The starting design is a 75-residue minibinder with two helices and acidic tails, set against an SRPBCC family protein from Alkaliphilus.

Target sequence: MKTWTEEIEINAPIETVWKVIDGSEENLKKLDPKIISSKVIEETEKRIGSRYLQEYKEGRKVMEYVVEVKDYVEDNNKKMYKIGFELGDWFDITVKYDLKKIDEDKTHMVYTTTNRPMKFFANIMMRMMGNNSSVVKTHVEKIKKLSET

Starting design: EDDDDDDSPLSFFHRQLGKILKYYYKAVKKLIKKLKKSDDDVDEEIYKLAKKFEKEVKELLDKYYDLDDDDDDDD

Modelled complex:
């Protein structure tokens, strides 16, 4: 299992940052230009267990992922959600956003992503892959940029 | 505009995984051909493992990476 964590201070209100990362199709497309759509499969009253069919364009191929909300907290000073999805039967992937209000115009964000191999060969292939840290850093900086405009 | 290769962490992982899977799939197919001709017990166990790798990787490649090569060959 490999985990990447990046922290960043964002010069924007916590509600502004939360909207940028709200997981809606419109806002997902701003973060990831390869996303085509995010359709509701099921939404729960408390958000945990909500599931979305997301489509991504990779070259000429369209990839489908079922994304599930694994954890969710929303109050005035702290907002968090964690989503999970599977890449085939090989990887269980989670993404977690942790927001904490610093003051009315400053937010602290911790972004955590975890890739867990579910098969022996998935573990071997992941050990051959490079480090994702620069892409994760770029991702949190993009959220900062969008939030501050 | 942002010029950072426009990959999200997921898109980057997906692409890098595809490159590595395709590389080792081809390598293992060559290994399977060589091992078919061996009577050695160690080679037989390696052959079984290589066949399992070939099967599992092909299933993933077909589902997430299977491209119609015909469109890419129109030069």
């Amino acid at each position: 299992m490999k985990t990447w964590t990046e922290e960043i201070e964002i010069n924007a209100p916590i509600e502004t940052v939360w909207k940028v990362i709200d997981g809606s199709e419109e806002n997902l497309k701003k973060l990831d230009p390869k996303i085509i759509s995010s359709k509701v499969i099921e939404e729960t009253e408390k958000r945990i267990g909500s599931r979305y069919l997301q489509e991504y364009k990779e070259g000429r191929k369209v990839m489908e992922y079922v994304v599930e909300v694994k954890d969710y907290v929303e109050d005035n000073n702290k907002k968090m959600y964690k989503i999970g999805f599977e890449l085939g039967d090989w990887f269980d992937i989670t993404v977690k956003y942790d927001l904490k209000k610093i003051d009315e115009d400053k937010t602290h964000m911790v972004y955590t992503t975890t890739n867990r191999p579910m098969k022996f060969f998935a573990n071997i292939m992941m050990r051959m892959m490079g480090n994702n840290s620069s892409v994760v850093k770029t991702h949190v900086e993009k959220i900062k940029k969008l939030s501050e405009t | 505009e942002d010029d950072d290769d426009d990959d999200s962490p997921l898109s980057f992982f997906h692409r890098q995984l595809g490159k590595i899977l395709k590389y080792y799939y081809k390598a293992v197919k060559k290994l399977i051909k060589k091992l078919k001709k061996s009577d050695d017990d160690v080679d037989e166990e390696i052959y079984k493992l290589a066949k399992k790798f070939e099967k599992e990787v092909k299933e993933l490649l077909d589902k997430y990476y299977d491209l119609d090569d015909d469109d890419d060959d129109d030069d």

The binder's first helix lies along a largely nonpolar surface formed by the target's strands and helices. Its Pro9 sits against the target's Tyr111, Val136 and His139, while its Phe13 and Leu17 meet the target's Phe91 and Met129. The second helix covers the target's Phe121, Trp90 and Leu87. However plausible they seem, the structures and binding effects described here are computed, not measured. Each trial edits the binder that is the running best, initially the starting design.

Trial 1 changes phenylalanine 12 to alanine and tyrosine 24 to asparagine, and predicted binding is about the same. Both sites are in the first helix. Ala12 keeps the target's Val135 but lets go of Asn132, which takes a hydrogen bond from the binder's Gln16. Asn24 still lies against the target's Met125 and Met128. Neither ring seems essential, and the edits are not kept.

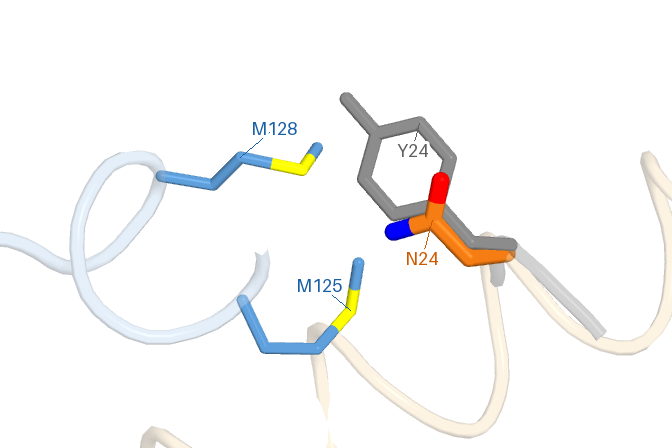
Tyrosine 24 to asparagine near the target's Met125 and Met128, with the old side chain gray, the new one orange and target residues blue. Only one of the repeated predictions is pictured each time, with dashes for its possible hydrogen bonds; the text counts only contacts that most of the models share.

Trial 2 combines tyrosine 24 to asparagine, phenylalanine 53 to methionine and leucine 60 to phenylalanine. The design is predicted to bind worse. Asn24 adds a hydrogen bond to the backbone of the target's Met125. In the second helix, Met53 retains the target's Phe121 and Met125 and adds Ile124, while Phe60 reaches the target's Phe91. The pose also shifts, drawing the binder's Pro9 off the target's Val135 and Val136, which may outweigh the new contacts.

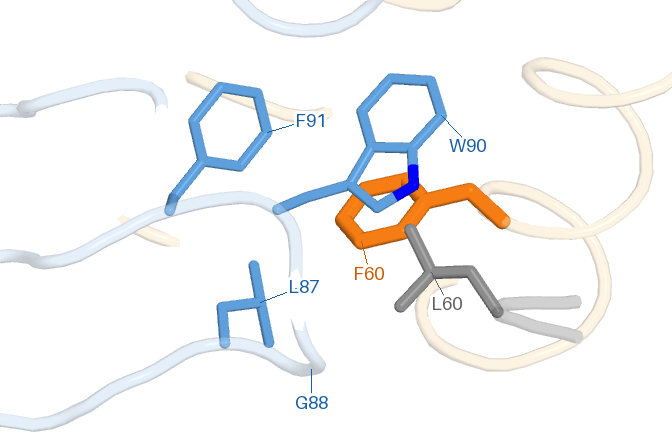
Leucine 60 to phenylalanine, with the target's Leu87, Trp90 and Phe91.

Trial 3, leucine 21 to isoleucine with aspartate 66 to glutamate, is computed to be unfavorable. Leu21 spans the target's Trp90 and Met125, whereas isoleucine, branching closer to the backbone, holds only Met125. In the tail, Glu66 gains a hydrogen bond to the backbone of the target's Arg60. Lost packing on the tryptophan is a plausible cost, though the binder's Pro9 also shifts again.

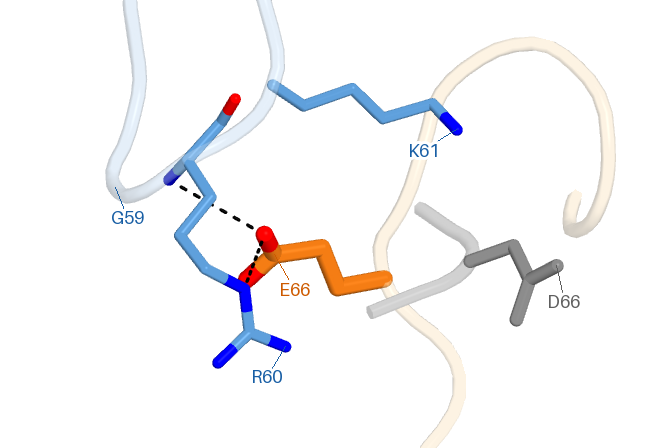
Aspartate 66 to glutamate near the target's Arg60 and Lys61, with the old binder laid onto the new pose.

Trial 4 takes phenylalanine 12 to alanine, tyrosine 24 to asparagine and leucine 60 to phenylalanine, and the set is predicted to be harmless, with no clear gain. Phe60 covers the target's Leu87 and Trp90, as leucine does. Only this edit distinguishes the design from trial 1, so the ring appears to make little difference here. The starting design remains the running best.

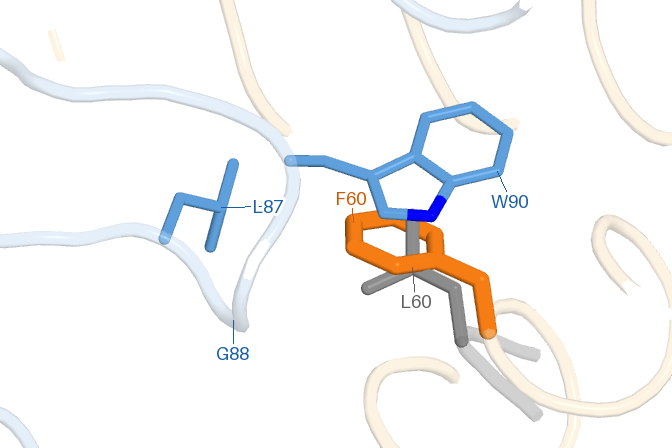
Leucine 60 to phenylalanine beside the target's Leu87, Gly88 and Trp90.

In trial 5, the edits are proline 9 to leucine, tyrosine 65 to tryptophan and leucine 67 to isoleucine. The result is expected to be a far weaker binder. No reliable bound arrangement emerges, so the new contacts are unknown. Positions 65 and 67 have little or no hold on the target beforehand. Suspicion therefore falls on the loss of Pro9, whose compact ring suits the start of a helix and nestles against the target's Tyr111 and His139.

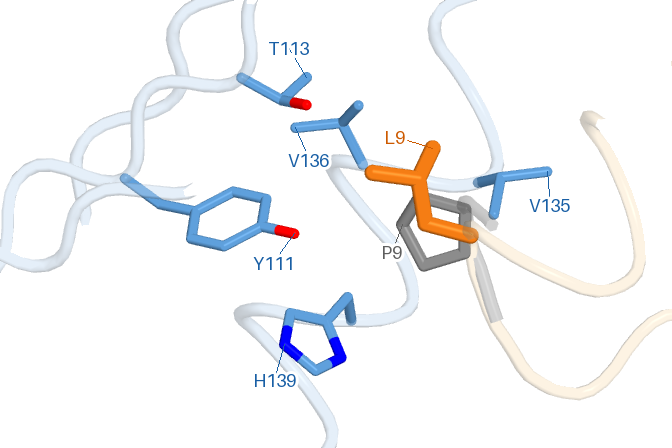
Proline 9 to leucine, with the target's Tyr111, Val135, Val136 and His139.

Trial 6 changes phenylalanine 12 to tyrosine, leucine 17 to tyrosine and phenylalanine 53 to valine, and is predicted to bind much more weakly. Again the complex cannot be modelled with confidence. Tyrosine may be too large and polar for Leu17's place among the target's Leu87, Phe91 and Met129, and valine too short to cover the target's Phe121 and Met125. The effects cannot be separated.

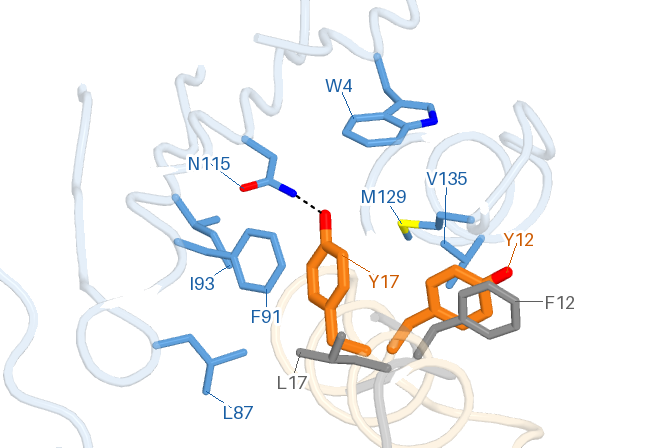
Leucine 17 to tyrosine and phenylalanine 12 to tyrosine, with target residues including Leu87, Phe91, Met129 and Val135.

Trial 7 pairs histidine 14 to leucine with isoleucine 20 to valine, and the design is predicted to bind more tightly. His14 touches the target's Glu58 and Met63 and hydrogen-bonds to its Tyr65. Leu14 gives up that bond and rests on the target's Met63 and Leu87. Val20 keeps the target's Met128 and Met129 and adds Met125, and the binder's Glu56 forms a salt bridge with the target's Lys119. A nonpolar side chain may suit the surroundings of position 14 better than histidine, but neither edit is tested alone. Both pass into the new running best.

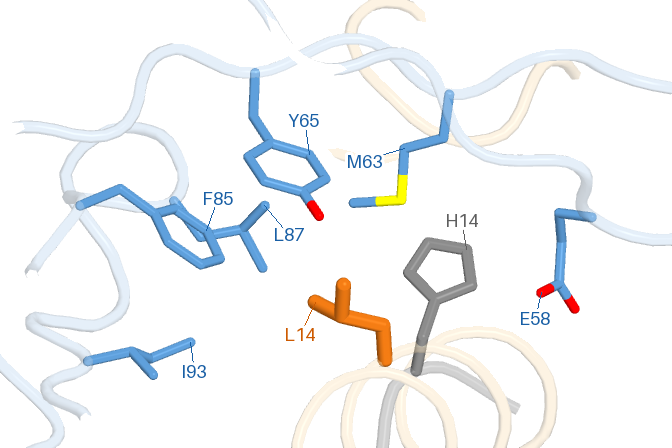
Histidine 14 to leucine, with the target's Glu58, Met63, Tyr65 and Leu87.

Trial 8 makes the edits glutamate 1 to serine, serine 8 to threonine and leucine 60 to phenylalanine. Together they are computed to be favorable. Position 1 stays clear of the target. Thr8, just before the first helix, preserves serine's hydrogen bond to the target's Asp32 while adding a methyl group. In this background Leu60 touches only the target's Trp90, and Phe60 extends to Leu87 as well. That may help, although the same edit brings no gain in trial 4. All three edits are carried into the running best.

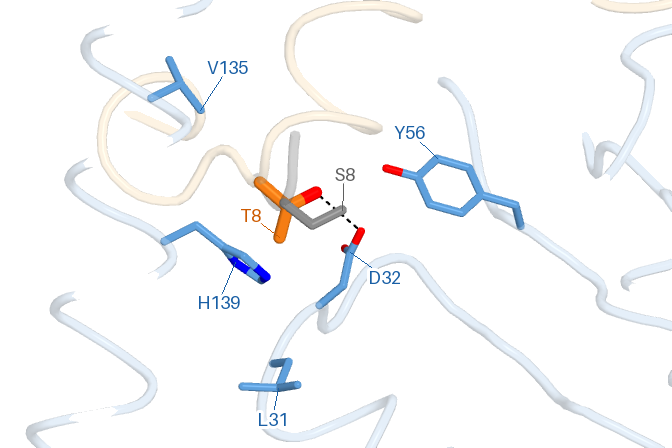
Serine 8 to threonine near the target's Leu31, Asp32 and Tyr56.

Trial 9, aspartate 7 to glutamate with phenylalanine 53 to methionine, is predicted to be harmful. Either acid at position 7 only grazes the target's Val135. Met53 keeps the target's Phe121 but loses Met125, and the binder's Leu49 and Lys52 also leave Phe121. The rigid ring at position 53 may help seat the second helix in a way that flexible methionine cannot.

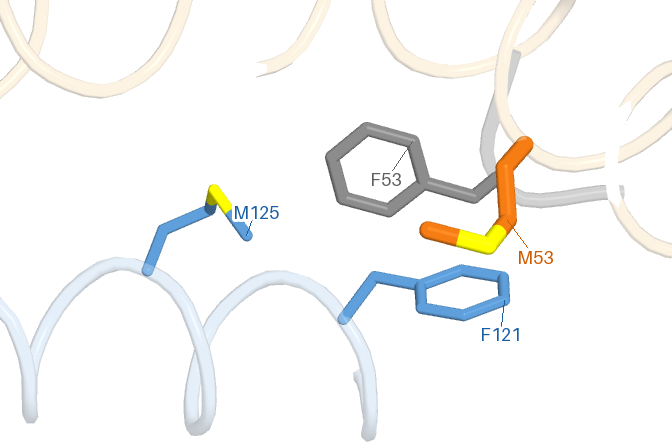
Phenylalanine 53 to methionine, with the target's Phe121 and Met125.

Trial 10 changes phenylalanine 12 to alanine and aspartate 62 to leucine, with no appreciable change in predicted binding. Ala12 gives up the target's Gly130 and Asn132 and retains Val135. Position 62 hydrogen-bonds to the target's Lys61 through its backbone, which leucine supplies just as aspartate does. The running best stands.

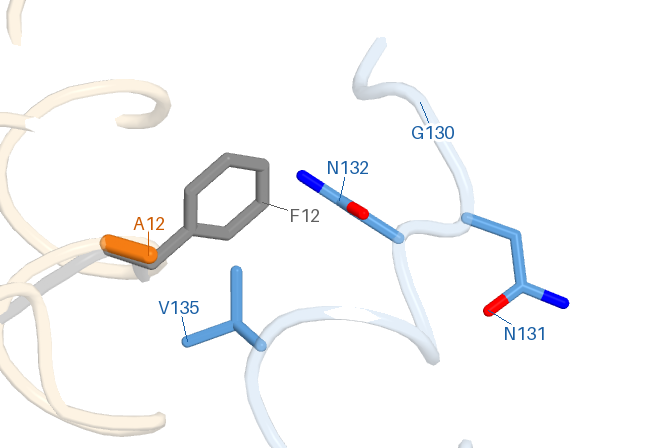
Phenylalanine 12 to alanine beside the target's Gly130, Asn132 and Val135.

Trial 11 joins phenylalanine 12 to alanine with phenylalanine 53 to methionine, and the design is predicted to bind far worse. Ala12 again holds only the target's Val135. Met53 loses the target's Met125, and the binder's Lys52 and Glu56 come away from Phe121. Since Ala12 is tolerated elsewhere, Met53 is the likelier cause, though the contacts do not explain why the drop is so large.

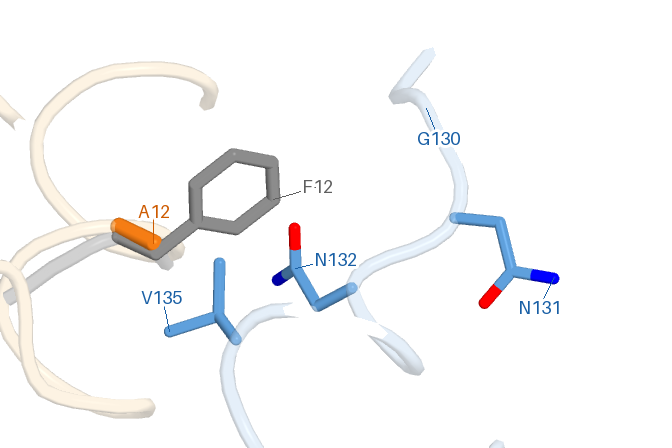
Phenylalanine 12 to alanine, with the target's Gly130, Asn131, Asn132 and Val135.

Trial 12 introduces aspartate 5 to proline, phenylalanine 53 to methionine and aspartate 62 to leucine. This design is expected to be a weaker binder. Pro5, in the leading tail, just brushes the target's Thr138, and Leu62 keeps its backbone bond. Met53 once more lacks the target's Met125, while the binder's Leu49 and Lys52 slip off Phe121. The repeated pattern points toward position 53.

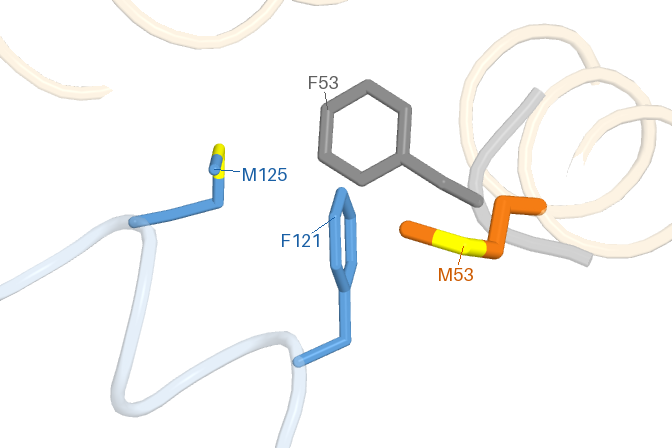
Phenylalanine 53 to methionine next to the target's Phe121 and Met125.

In trial 13, aspartate 7 to glutamate, lysine 52 to glutamate and leucine 67 to valine are computed to be roughly neutral. Glu7 makes only glancing contact, and Val67 none that lasts. Glu52 lies against the target's Phe121 as lysine does, suggesting that this contact uses the side chain's carbon stem and depends little on charge. The edits are not kept.

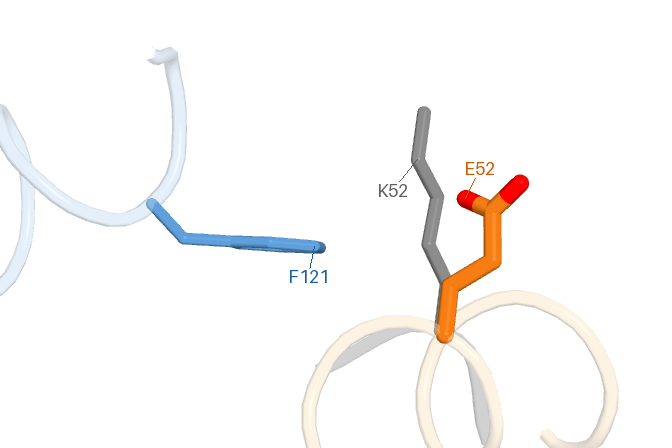
Lysine 52 to glutamate beside the target's Phe121.

Trial 14 changes phenylalanine 12 to alanine, leucine 21 to methionine and leucine 67 to valine. It is predicted to bind about as well as the running best, which stays. Ala12 and Val67 behave as before. Met21 touches both Trp90 and Met125 of the target, so it appears to have the reach that isoleucine lacks in trial 3.

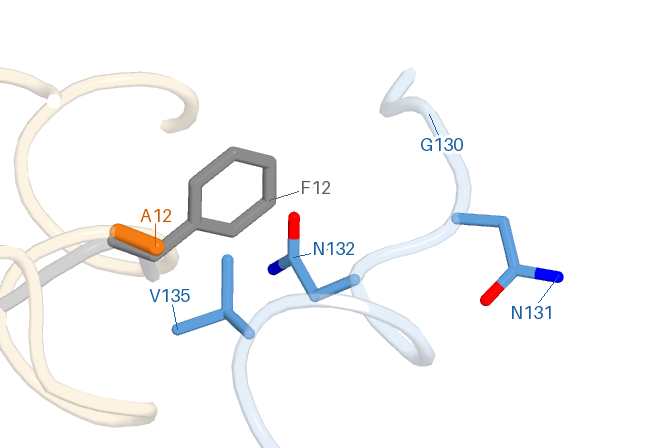
Phenylalanine 12 to alanine near the target's Gly130, Asn132 and Val135.

Trial 15, leucine 17 to arginine with glutamate 56 to arginine, is predicted to be very harmful. The modelling yields no trustworthy placement of the binder. Leu17 ordinarily sits against the target's Phe91 and Met129, where burying a charge would probably be costly. Arg56 also reverses a charge beside the target's Phe121 and near its Lys119, and may share the blame.

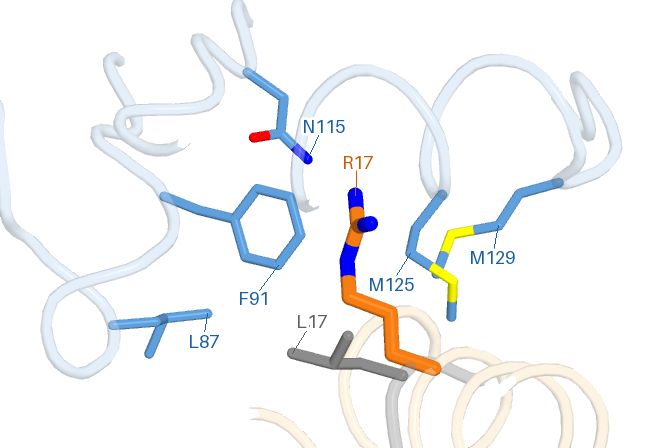
Leucine 17 to arginine among the target's Leu87, Phe91, Met125 and Met129.

Trial 16 takes proline 9 to glutamine and leucine 21 to tryptophan, and the pair is computed to be strongly unfavorable. Gln9 hydrogen-bonds to the target's Tyr111 and Thr113 but abandons Val136 and His139. Trp21, for all its size, loses the target's Trp90 and scarcely meets Met125. The binder's Phe13 and Leu14 lose packing too, suggesting that the first helix sits less well and the new hydrogen bonds do not compensate.

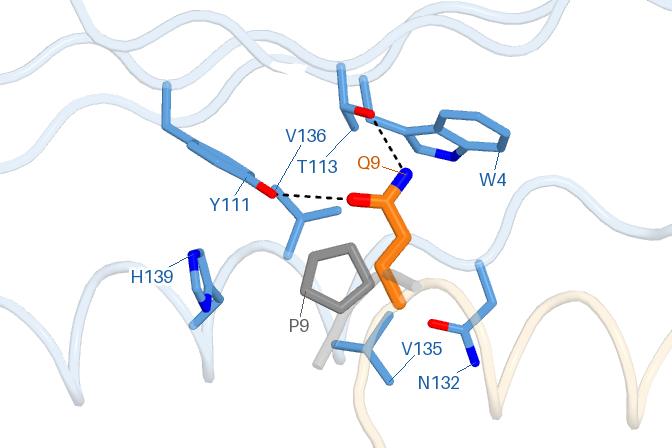
Proline 9 to glutamine, with the target's Tyr111, Thr113, Val136 and His139.

Trial 17 combines leucine 49 to glutamate, phenylalanine 53 to leucine and aspartate 62 to glutamate, and is predicted to bind more weakly. Glu49 no longer touches the target's Phe121, Leu53 keeps Phe121 but loses Met125, and Glu62 preserves the backbone bond. The binder's Lys52 and Glu56 also leave Phe121. Thinner nonpolar cover around that ring is the likely cost.

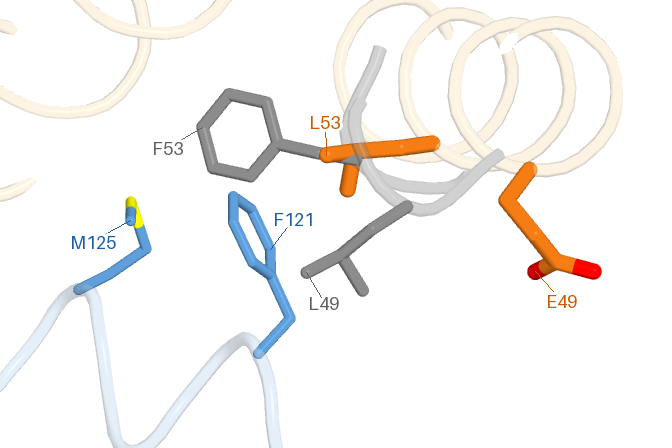
Phenylalanine 53 to leucine and leucine 49 to glutamate, with the target's Phe121 and Met125.

Trial 18 changes leucine 17 to tryptophan, leucine 49 to tryptophan and phenylalanine 60 to tryptophan. The design is expected to be a much weaker binder. All three keep their partners, with Trp17 adding the target's Trp90 and Trp60 its Gly88, while the binder's Pro9 loses the target's Tyr111. The contacts alone do not account for so large a loss, though the bulky rings may crowd the interface.

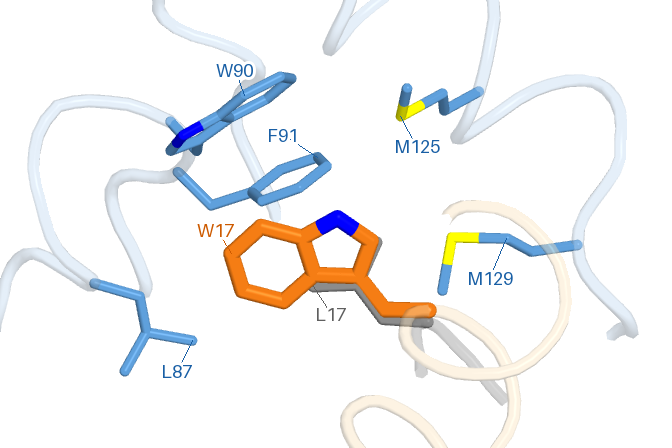
Leucine 17 to tryptophan among the target's Leu87, Trp90, Phe91 and Met129.

Trial 19 makes the edits phenylalanine 12 to methionine, valine 57 to alanine and phenylalanine 60 to valine, and predicted binding is essentially unchanged. Met12 keeps only the target's Val135. Ala57 hardly reaches the target's Trp90, and Val60 holds Trp90 but releases Leu87. Meanwhile the binder's Asp7 gains a salt bridge to the target's Lys34. These sites seem to tolerate smaller side chains, and the running best is retained.

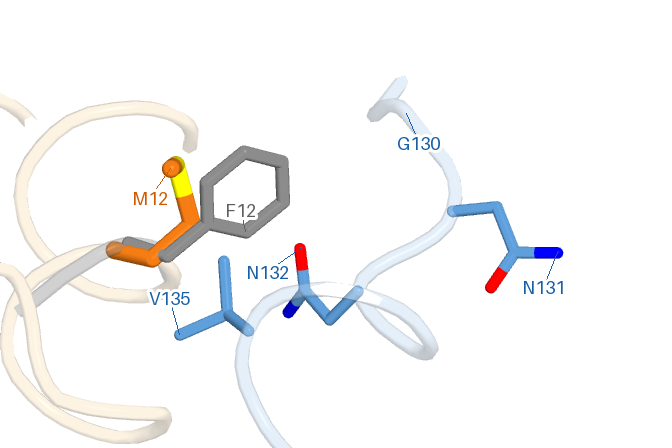
Phenylalanine 12 to methionine beside the target's Gly130, Asn132 and Val135.

The best design overall comes from trial 8. It carries glutamate 1 to serine, serine 8 to threonine, histidine 14 to leucine, isoleucine 20 to valine and leucine 60 to phenylalanine. Its interface is modelled with confidence, and it is predicted to bind far better than the starting design.

Final design: SDDDDDDTPLSFFLRQLGKVLKYYYKAVKKLIKKLKKSDDDVDEEIYKLAKKFEKEVKEFLDKYYDLDDDDDDDD

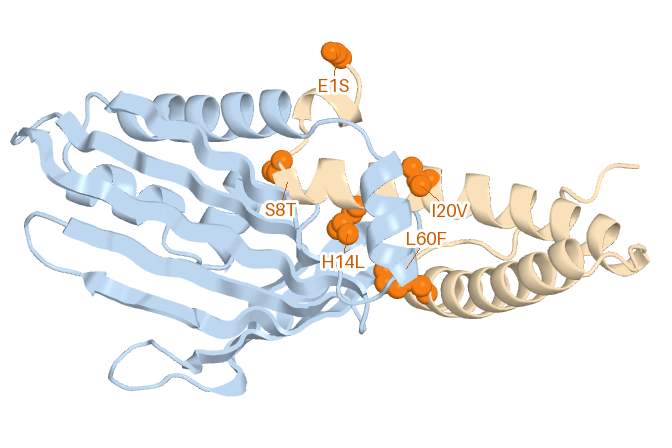
The final complex, with the target pale blue, the binder pale orange and the side chains that differ from the start as orange spheres.

For this target, the predictions favor a closely fitted nonpolar face. On the binder's first helix, that means compact Pro9 against the target's Tyr111 and His139, Leu17 against its Phe91 and Met129, and leucine or methionine at position 21 to span its Trp90 and Met125. The binder's Phe13 is central to this face, though never varied. Leu14 with Val20 is favored as a pair, and Thr8, bonded to the target's Asp32, arrives in a favorable group. On the second helix, the predictions favor Phe53 over the target's Phe121 and Met125, with nonpolar Leu49 alongside. Every design that replaces Pro9, Leu17 or Phe53 is predicted to bind worse, although other edits always accompany those replacements.

Binder positions 12, 24, 52, 57, 62 and 67 appear more forgiving, and position 60 accepts leucine, phenylalanine or valine. The predictions weigh against charged or bulky residues at position 17, isoleucine or tryptophan at position 21, loss of the ring at position 53, and trading snug nonpolar packing for extra hydrogen bonds.